The surface this binder is meant to cover is a patchwork of helices, strands and loops, with hydrophobic side chains lying among charged and polar ones. It belongs to the target, a PTS sugar transporter subunit IIA from the FCB group of bacteria.

Target sequence: MVRLSPYLQKGFIRFELETRVDPPEEEDYDPIKHVARVKEALIGEIADLLSATGHVANRNKLFLDLWNREKKASTAVGHGIAIPHIRTRQVKDVLLGFARSTEGYEFAAPDGEKVHFFVVIVGPSFDPDMYLKIYKAVAEMFRYDGVREKLADTWTEGEIYRLFDGK

The starting design, a 63-residue minibinder: MDSDYIERIIEKLAEFFGLTDDEIKQFRKLMKRFDDDDDDDREDLYSILAHLVIVIWLNRAPR

The predicted pose of the binder on its target:
């Protein structure tokens, strides 16, 4: 199994996402546009968090790469989880980010549920097999009993790293 | 997009994730929604296909 914590140590941990997008007044409400505004704002916060690591060449190009991918098909996978991801020239190494939201966000998930956990995968162009191994390892972490509950309840980076490594 | 290329990607992902025949059928149905030809799309297509496989794989019954 690929150990994920080295990639997360280069990345970020956000224990509570800050993005807030108020819905418009009821007369002007368009749920499709509102979800898109929420998703765009969240991708913006994610791009800022990634850029703050010092490993991103151009924040705005990274934002566009992530947002253009998200617009083509939601990166939500269900069960309260989204995995925003892209390969981009803006980084030289794989970066992982972990972020959560207690309230959750509308993110066009395939099961219709709000998303509470975001695991972000950004890497340079490299062998697709290695990218798949990382992606699969992230998904496998969420299949272990109790992992979502542990990710929701901790405020300790050390516990996040343990969970990303399989305990 | 070359359909042989798409089929090679599907076969690789199905083998890597150990998809059943029924899961591969579900995967192919989801693929039809995203089978637009776009020259920038080899990395985007790979990402979309990997995402679809992950959705299928996460919804499996536990062992």
């Amino acid at each position: 199994m690929v150990r994920l914590s080295p990639y997360l140590q280069k990345g970020f941990i956000r224990f509570e996402l800050e993005t807030r997008v108020d819905p418009p007044e009821e007369e002007d409400y368009d749920p499709i546009k509102h979800v898109a505004r929420v998703k765009e704002a969240l991708i913006g916060e994610i791009a800022d968090l990634l850029s703050a690591t010092g490993h991103v060449a151009n924040r705005n190009k990274l934002f566009l790469d992530l947002w253009n991918r998200e617009k083509k098909a939601s990166t939500a996978v269900g069960h309260g989880i989204a995995i925003p991801h892209i390969r981009t020239r803006q980084v030289k190494d794989v970066l992982l980010g972990f972020a959560r939201s207690t309230e959750g966000y509308e993110f066009a998930a395939p099961d219709g549920e709000k998303v509470h956990f975001f695991v972000v995968i950004v890497g340079p162009s490299f062998d697709p097999d290695m990218y798949l191994k990382i992606y699969k390892a992230v998904a496998e972490m969420f299949r272990y009993d109790g992992v979502r509950e542990k990710l929701a309840d901790t405020w300790t980076e050390g516990e996040i790293y343990r969970l990303f490594d399989g305990k | 997009m070359d359909s042989d290329y798409i089929e090679r990607i599907i076969e690789k992902l199905a083998e890597f994730f150990g998809l059943t025949d029924d899961e591969i059928k579900q995967f192919r149905k989801l693929m039809k929604r995203f089978d637009d030809d776009d020259d920038d799309d080899r990395e985007d297509l790979y990402s979309i296909l990997a995402h679809l496989v992950i959705v299928i794989w996460l919804n499996r019954a536990p062992r």

All structures and binding outcomes described here come from computation, not measurement. Each mutant is built on the best design so far, called the reference, and compared with it. Substitutions are always in the binder. The first reference is the starting design, which the calculation cannot place on the target with confidence.

F16N, in the binder's first helix, is predicted to be tolerated. A small amide replaces an aromatic ring, but neither version docks convincingly, so there are no contacts to compare. The reference stays.

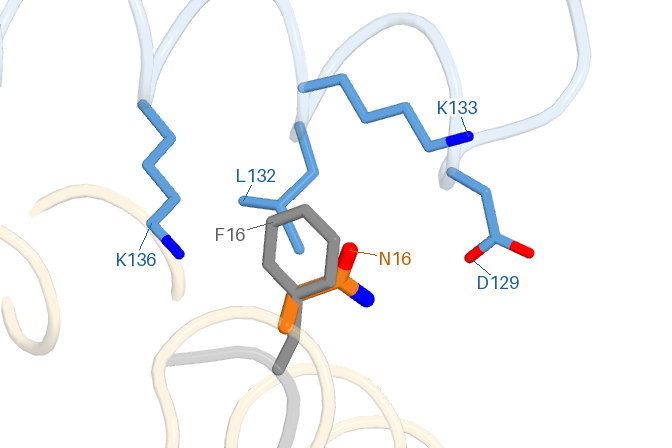
F16N with target D129, L132, K133 and K136; close-ups show the old side chain in gray, the new one in orange and target residues in blue. Each close-up shows one of several predicted models, with close polar atoms joined by dashes; only those that persist from model to model count as bonds in the text.

F34M, I48N and A61L together make no difference in silico. They alter the second helix, the third helix and the tail, yet the binding mode remains uncertain, and none is kept.

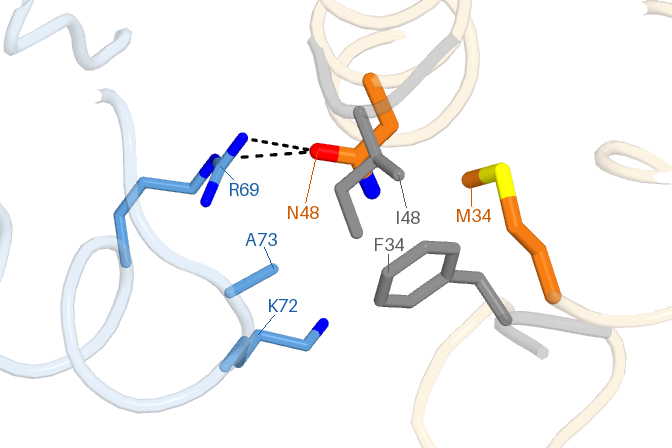
I48N and F34M with target R69, K72 and A73.

A61S is predicted to be harmless. Adding a hydroxyl to the tail does not settle the binder on the target, and the reference is unchanged.

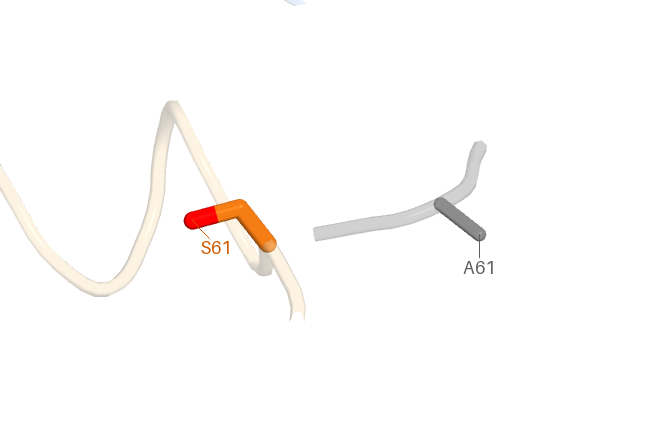
A61S, with the old binder laid onto the new pose and no target residue near enough to draw.

The combination of F17L, E43H and Y46M is disfavored by the calculation and discarded. It removes aromatic rings from the first and third helices, along with a negative charge, but without a reliable placement the contacts cannot explain the decline.

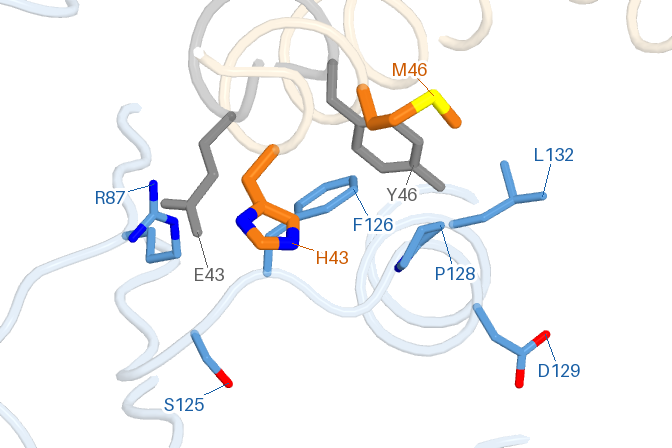
Y46M and E43H with target residues including R87, F126 and L132.

I48T leaves the prediction where it was. Threonine keeps isoleucine's branched shape while making the third helix more polar, but docking is still unresolved and I48 stays.

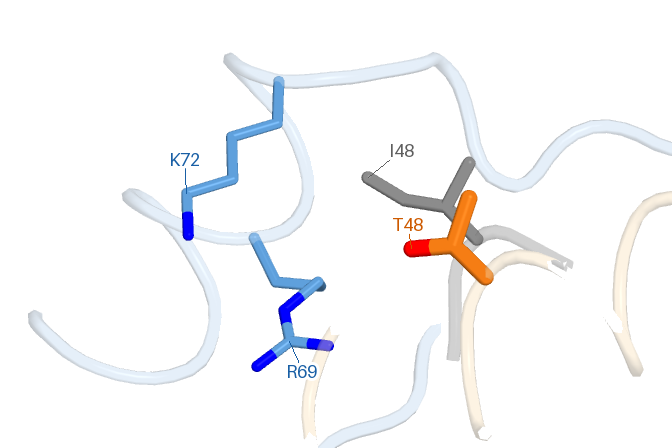
I48T with target R69 and K72.

F34W is predicted to be tolerated. The larger ring in the second helix brings no trustworthy binding mode, and it is not adopted.

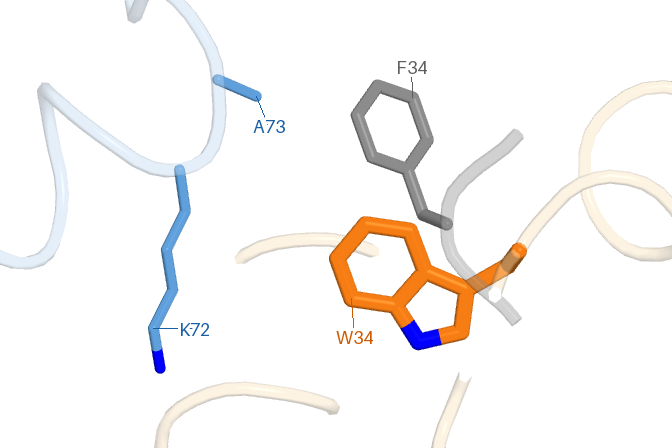
F34W with target K72 and A73.

With L13W, A50I and R60S, the modelled interface improves, and the binder now docks with confidence. W13, in the first helix, rests on target L132, while I50, in the third, lies against target Y131, L132 and Y135. S60, in the tail, has no lasting contact. The larger hydrophobic side chains plausibly anchor both helices on one nonpolar patch, although no substitution is tested alone. All three enter the reference.

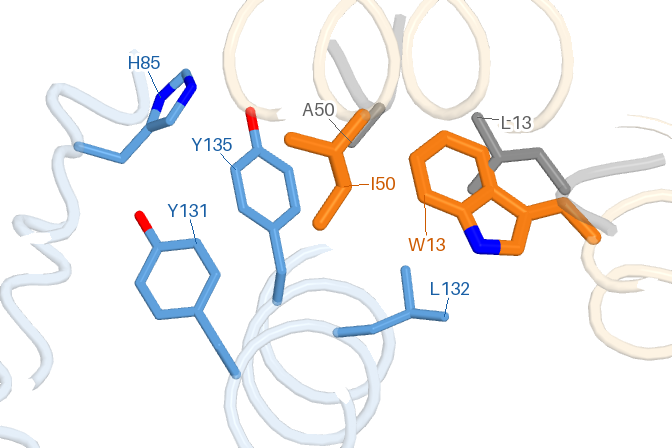
A50I and L13W with target H85, Y131, L132 and Y135.

H51T, in the third helix, is predicted to be advantageous and is carried forward. The histidine hydrogen-bonded to the backbone of target S74 and A76. Threonine keeps the packing on target T75 but bonds to target R69 instead, and binder S47 gains a backbone hydrogen bond to the same arginine. A shorter polar side chain may let the helix sit better against R69.

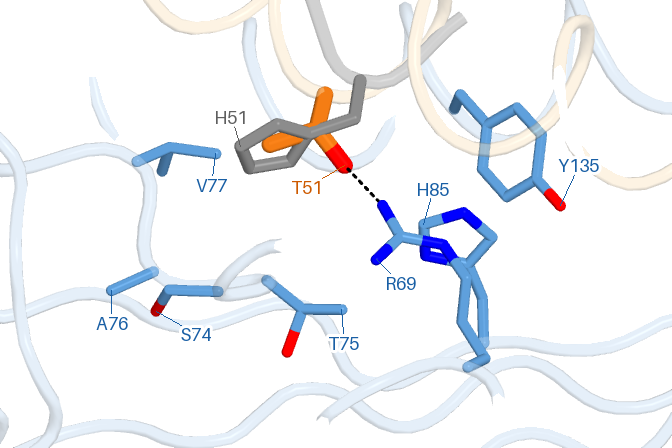
H51T with target residues including R69, S74, T75 and A76.

F16D, V55I and L58K together are predicted to be severely damaging and are dropped. The binder no longer has a dependable placement. In the reference, F16 lies against target L132, K133 and K136, V55 against V77 and P110, and L58 against V77, H79, A139 and R143. Putting charges at the hydrophobic positions 16 and 58 is the likely cause, since burying a charge costs it its surrounding water, but this mutant cannot apportion the blame.

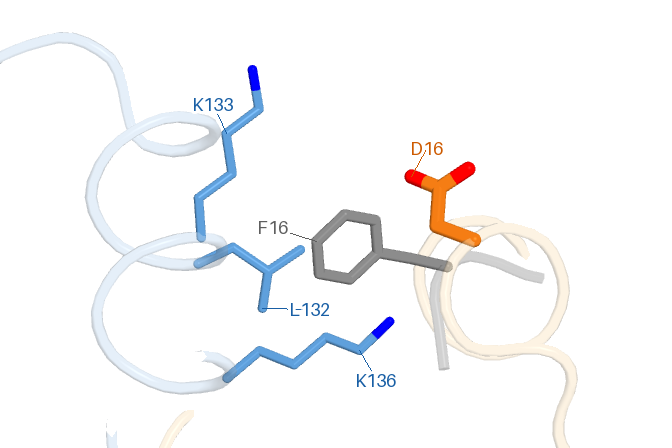
F16D with target L132, K133 and K136, the mutant laid onto the earlier design's pose.

S47A underperforms in silico, so serine stays. This third-helix residue hydrogen-bonds to target R69 and H85 through both side chain and backbone. Alanine keeps the backbone bonds and packs against R69, but lacks the hydroxyl. Nonpolar contact apparently cannot replace the lost hydrogen bonds.

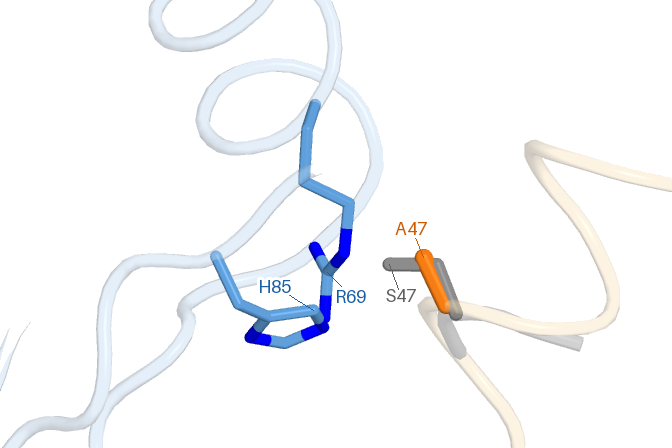
S47A with target R69 and H85.

The mutant carrying E43Y, I48L and R63Q is predicted to be harmful and is set aside. E43, in the third helix, formed a salt bridge with target R87, whereas tyrosine finds no stable partner. L48 only grazes the target, as I48 did, and Q63 removes a positive charge from beside target R143. Binder F34, Y46 and T51 also lose their packing on target A73, R87 and T75, respectively. These losses probably outweigh any relief of charge repulsion.

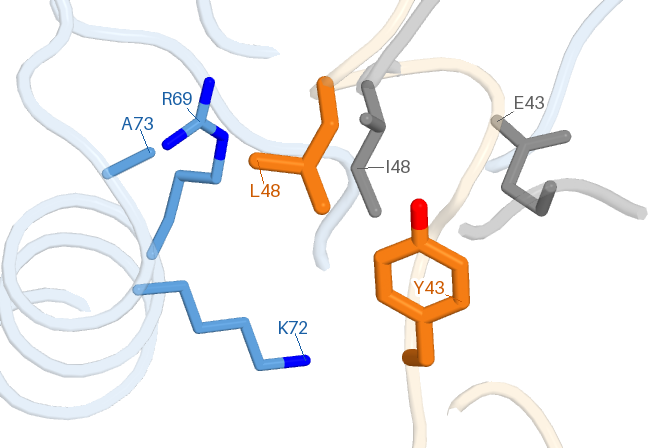
E43Y and I48L with target R69, K72 and A73, the old binder laid onto the new pose.

W57Y is favored by the calculation and joins the reference. Late in the third helix, tryptophan lay across target K136, A139, E140 and R143. Tyrosine gives up K136, keeps the other packing and adds hydrogen bonds to E140 and R143. A ring with a polar tip seems well suited to this charged stretch of target helix.

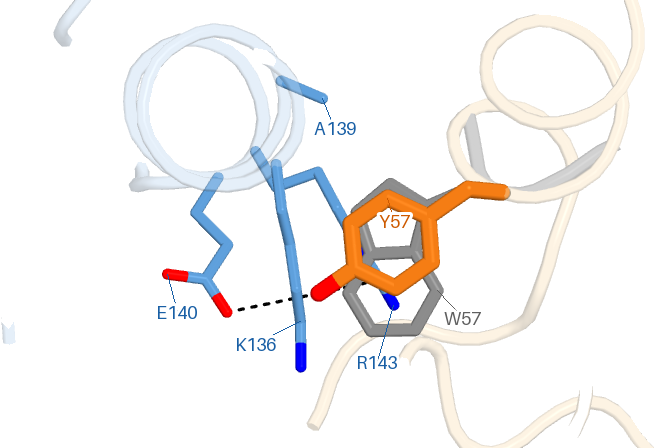
W57Y with target K136, A139, E140 and R143.

With E43N, I54V and R63K, the modelled interface deteriorates, and the reference stands. N43 reduces the salt bridge with target R87 to a hydrogen bond, and binder Y46 loses its packing there. In the third helix, I54 reached target V77, I83 and Y135, while the shorter valine reaches only V77. K63 loses arginine's faint touch on target R143. Binder I50 gains contact with target L132, but this seems too little to offset a missing charge pair and a less well filled hydrophobic site.

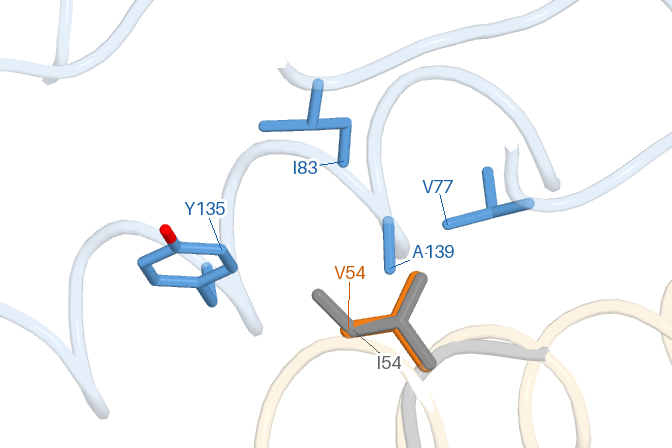
I54V with target V77, I83, Y135 and A139.

I6V, F16V and D44E are predicted to be harmless as a set, and none is retained. Position 6 stays clear of the target. V16 loses target K133 but still packs on L132 and K136 and keeps the backbone hydrogen bond to K136. E44, in the third helix, preserves aspartate's salt bridge with target K72. Binder I54 loses target Y135, and Y57 its bond to target E140, with no evident net cost.

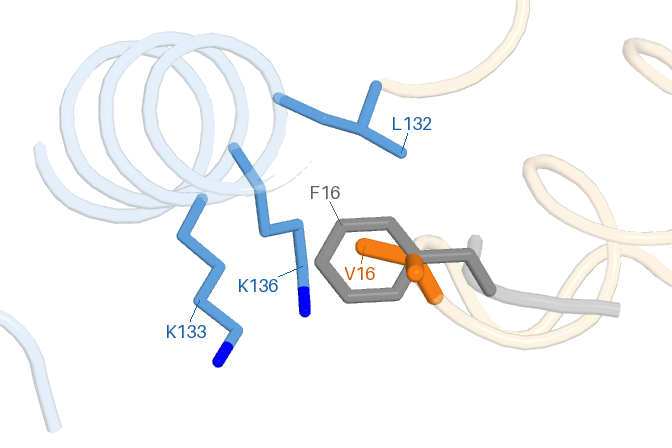
F16V with target L132, K133 and K136.

F16V and D44E, now with A61P, again produce no predicted change, leaving the reference in place. Positions 16 and 44 behave as before, and the same contacts of I54 and Y57 disappear. In the tail, alanine's backbone hydrogen bond to target R143 gives way to a glancing contact from proline. Both mutants suggest that position 16 accepts a smaller hydrophobic residue and position 44 either acid.

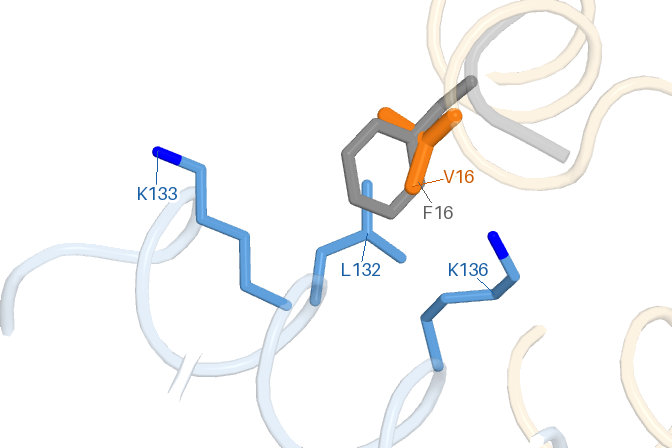
F16V in the A61P-containing mutant, with target L132, K133 and K136.

V55I alone is predicted to be tolerated but is not kept. Isoleucine covers target V77 and P110 just as valine does. This points to F16D, L58K or both as the source of the earlier collapse.

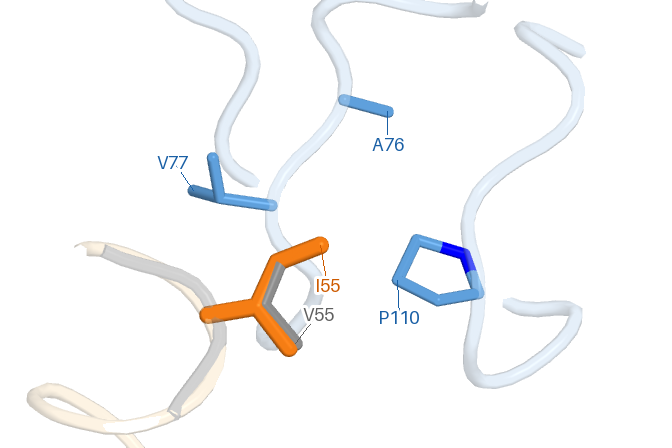
V55I with target A76, V77 and P110.

The mutant with D40L, L52I and A61P outperforms in silico and becomes the reference. In the loop before the third helix, L40 trades a salt bridge with target K72 for packing against it, plausibly along the lysine's hydrocarbon stem. Position 52 remains out of contact, and P61 this time keeps the backbone hydrogen bond to target R143. Binder S60 gains a backbone bond to R143 and I48 settles on target A73, while I54 loses target Y135. No single substitution can take the credit, especially as A61P also appeared in a neutral mutant.

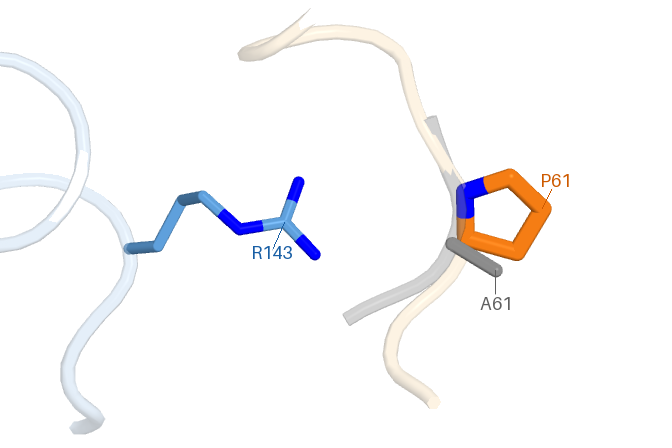
A61P with target R143.

This is the best design overall. It carries L13W, D40L, A50I, H51T, L52I, W57Y, R60S and A61P, and is predicted to be far better than the start, with a confidently modelled interface.

Final sequence: MDSDYIERIIEKWAEFFGLTDDEIKQFRKLMKRFDDDDDLDREDLYSILITIVIVIYLNSPPR

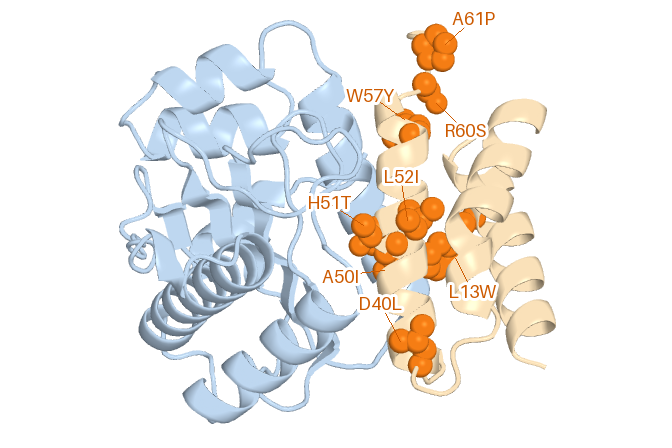
The final complex, with the target in pale blue, the binder in pale orange and side chains that differ from the start as orange spheres.

Against this target, the predictions favor a third helix that combines hydrophobic packing with well-placed polar groups. Binder I50, I54, V55 and L58 cover the surface around target Y135, I83, V77, P110 and A139. From the first helix, W13, F16 and F17 gather on target L132, with K12 pairing with target D129 nearby.

The polar part calls for small hydroxyl-bearing residues, S47 at target R69 and H85 and T51 at R69, and for tyrosine at 57 facing target E140 and R143. These have the clearest support, since each was tested by a single substitution. The favored designs also keep glutamate at 43 for target R87 and an acid at 44 for target K72, while the tail holds R143 through its backbone.

The calculation argues against removing the hydroxyl at 47. On the weaker evidence of combined mutants, it also disfavors introducing charges at 16 and 58, shortening I54 and giving up the negative charge at 43.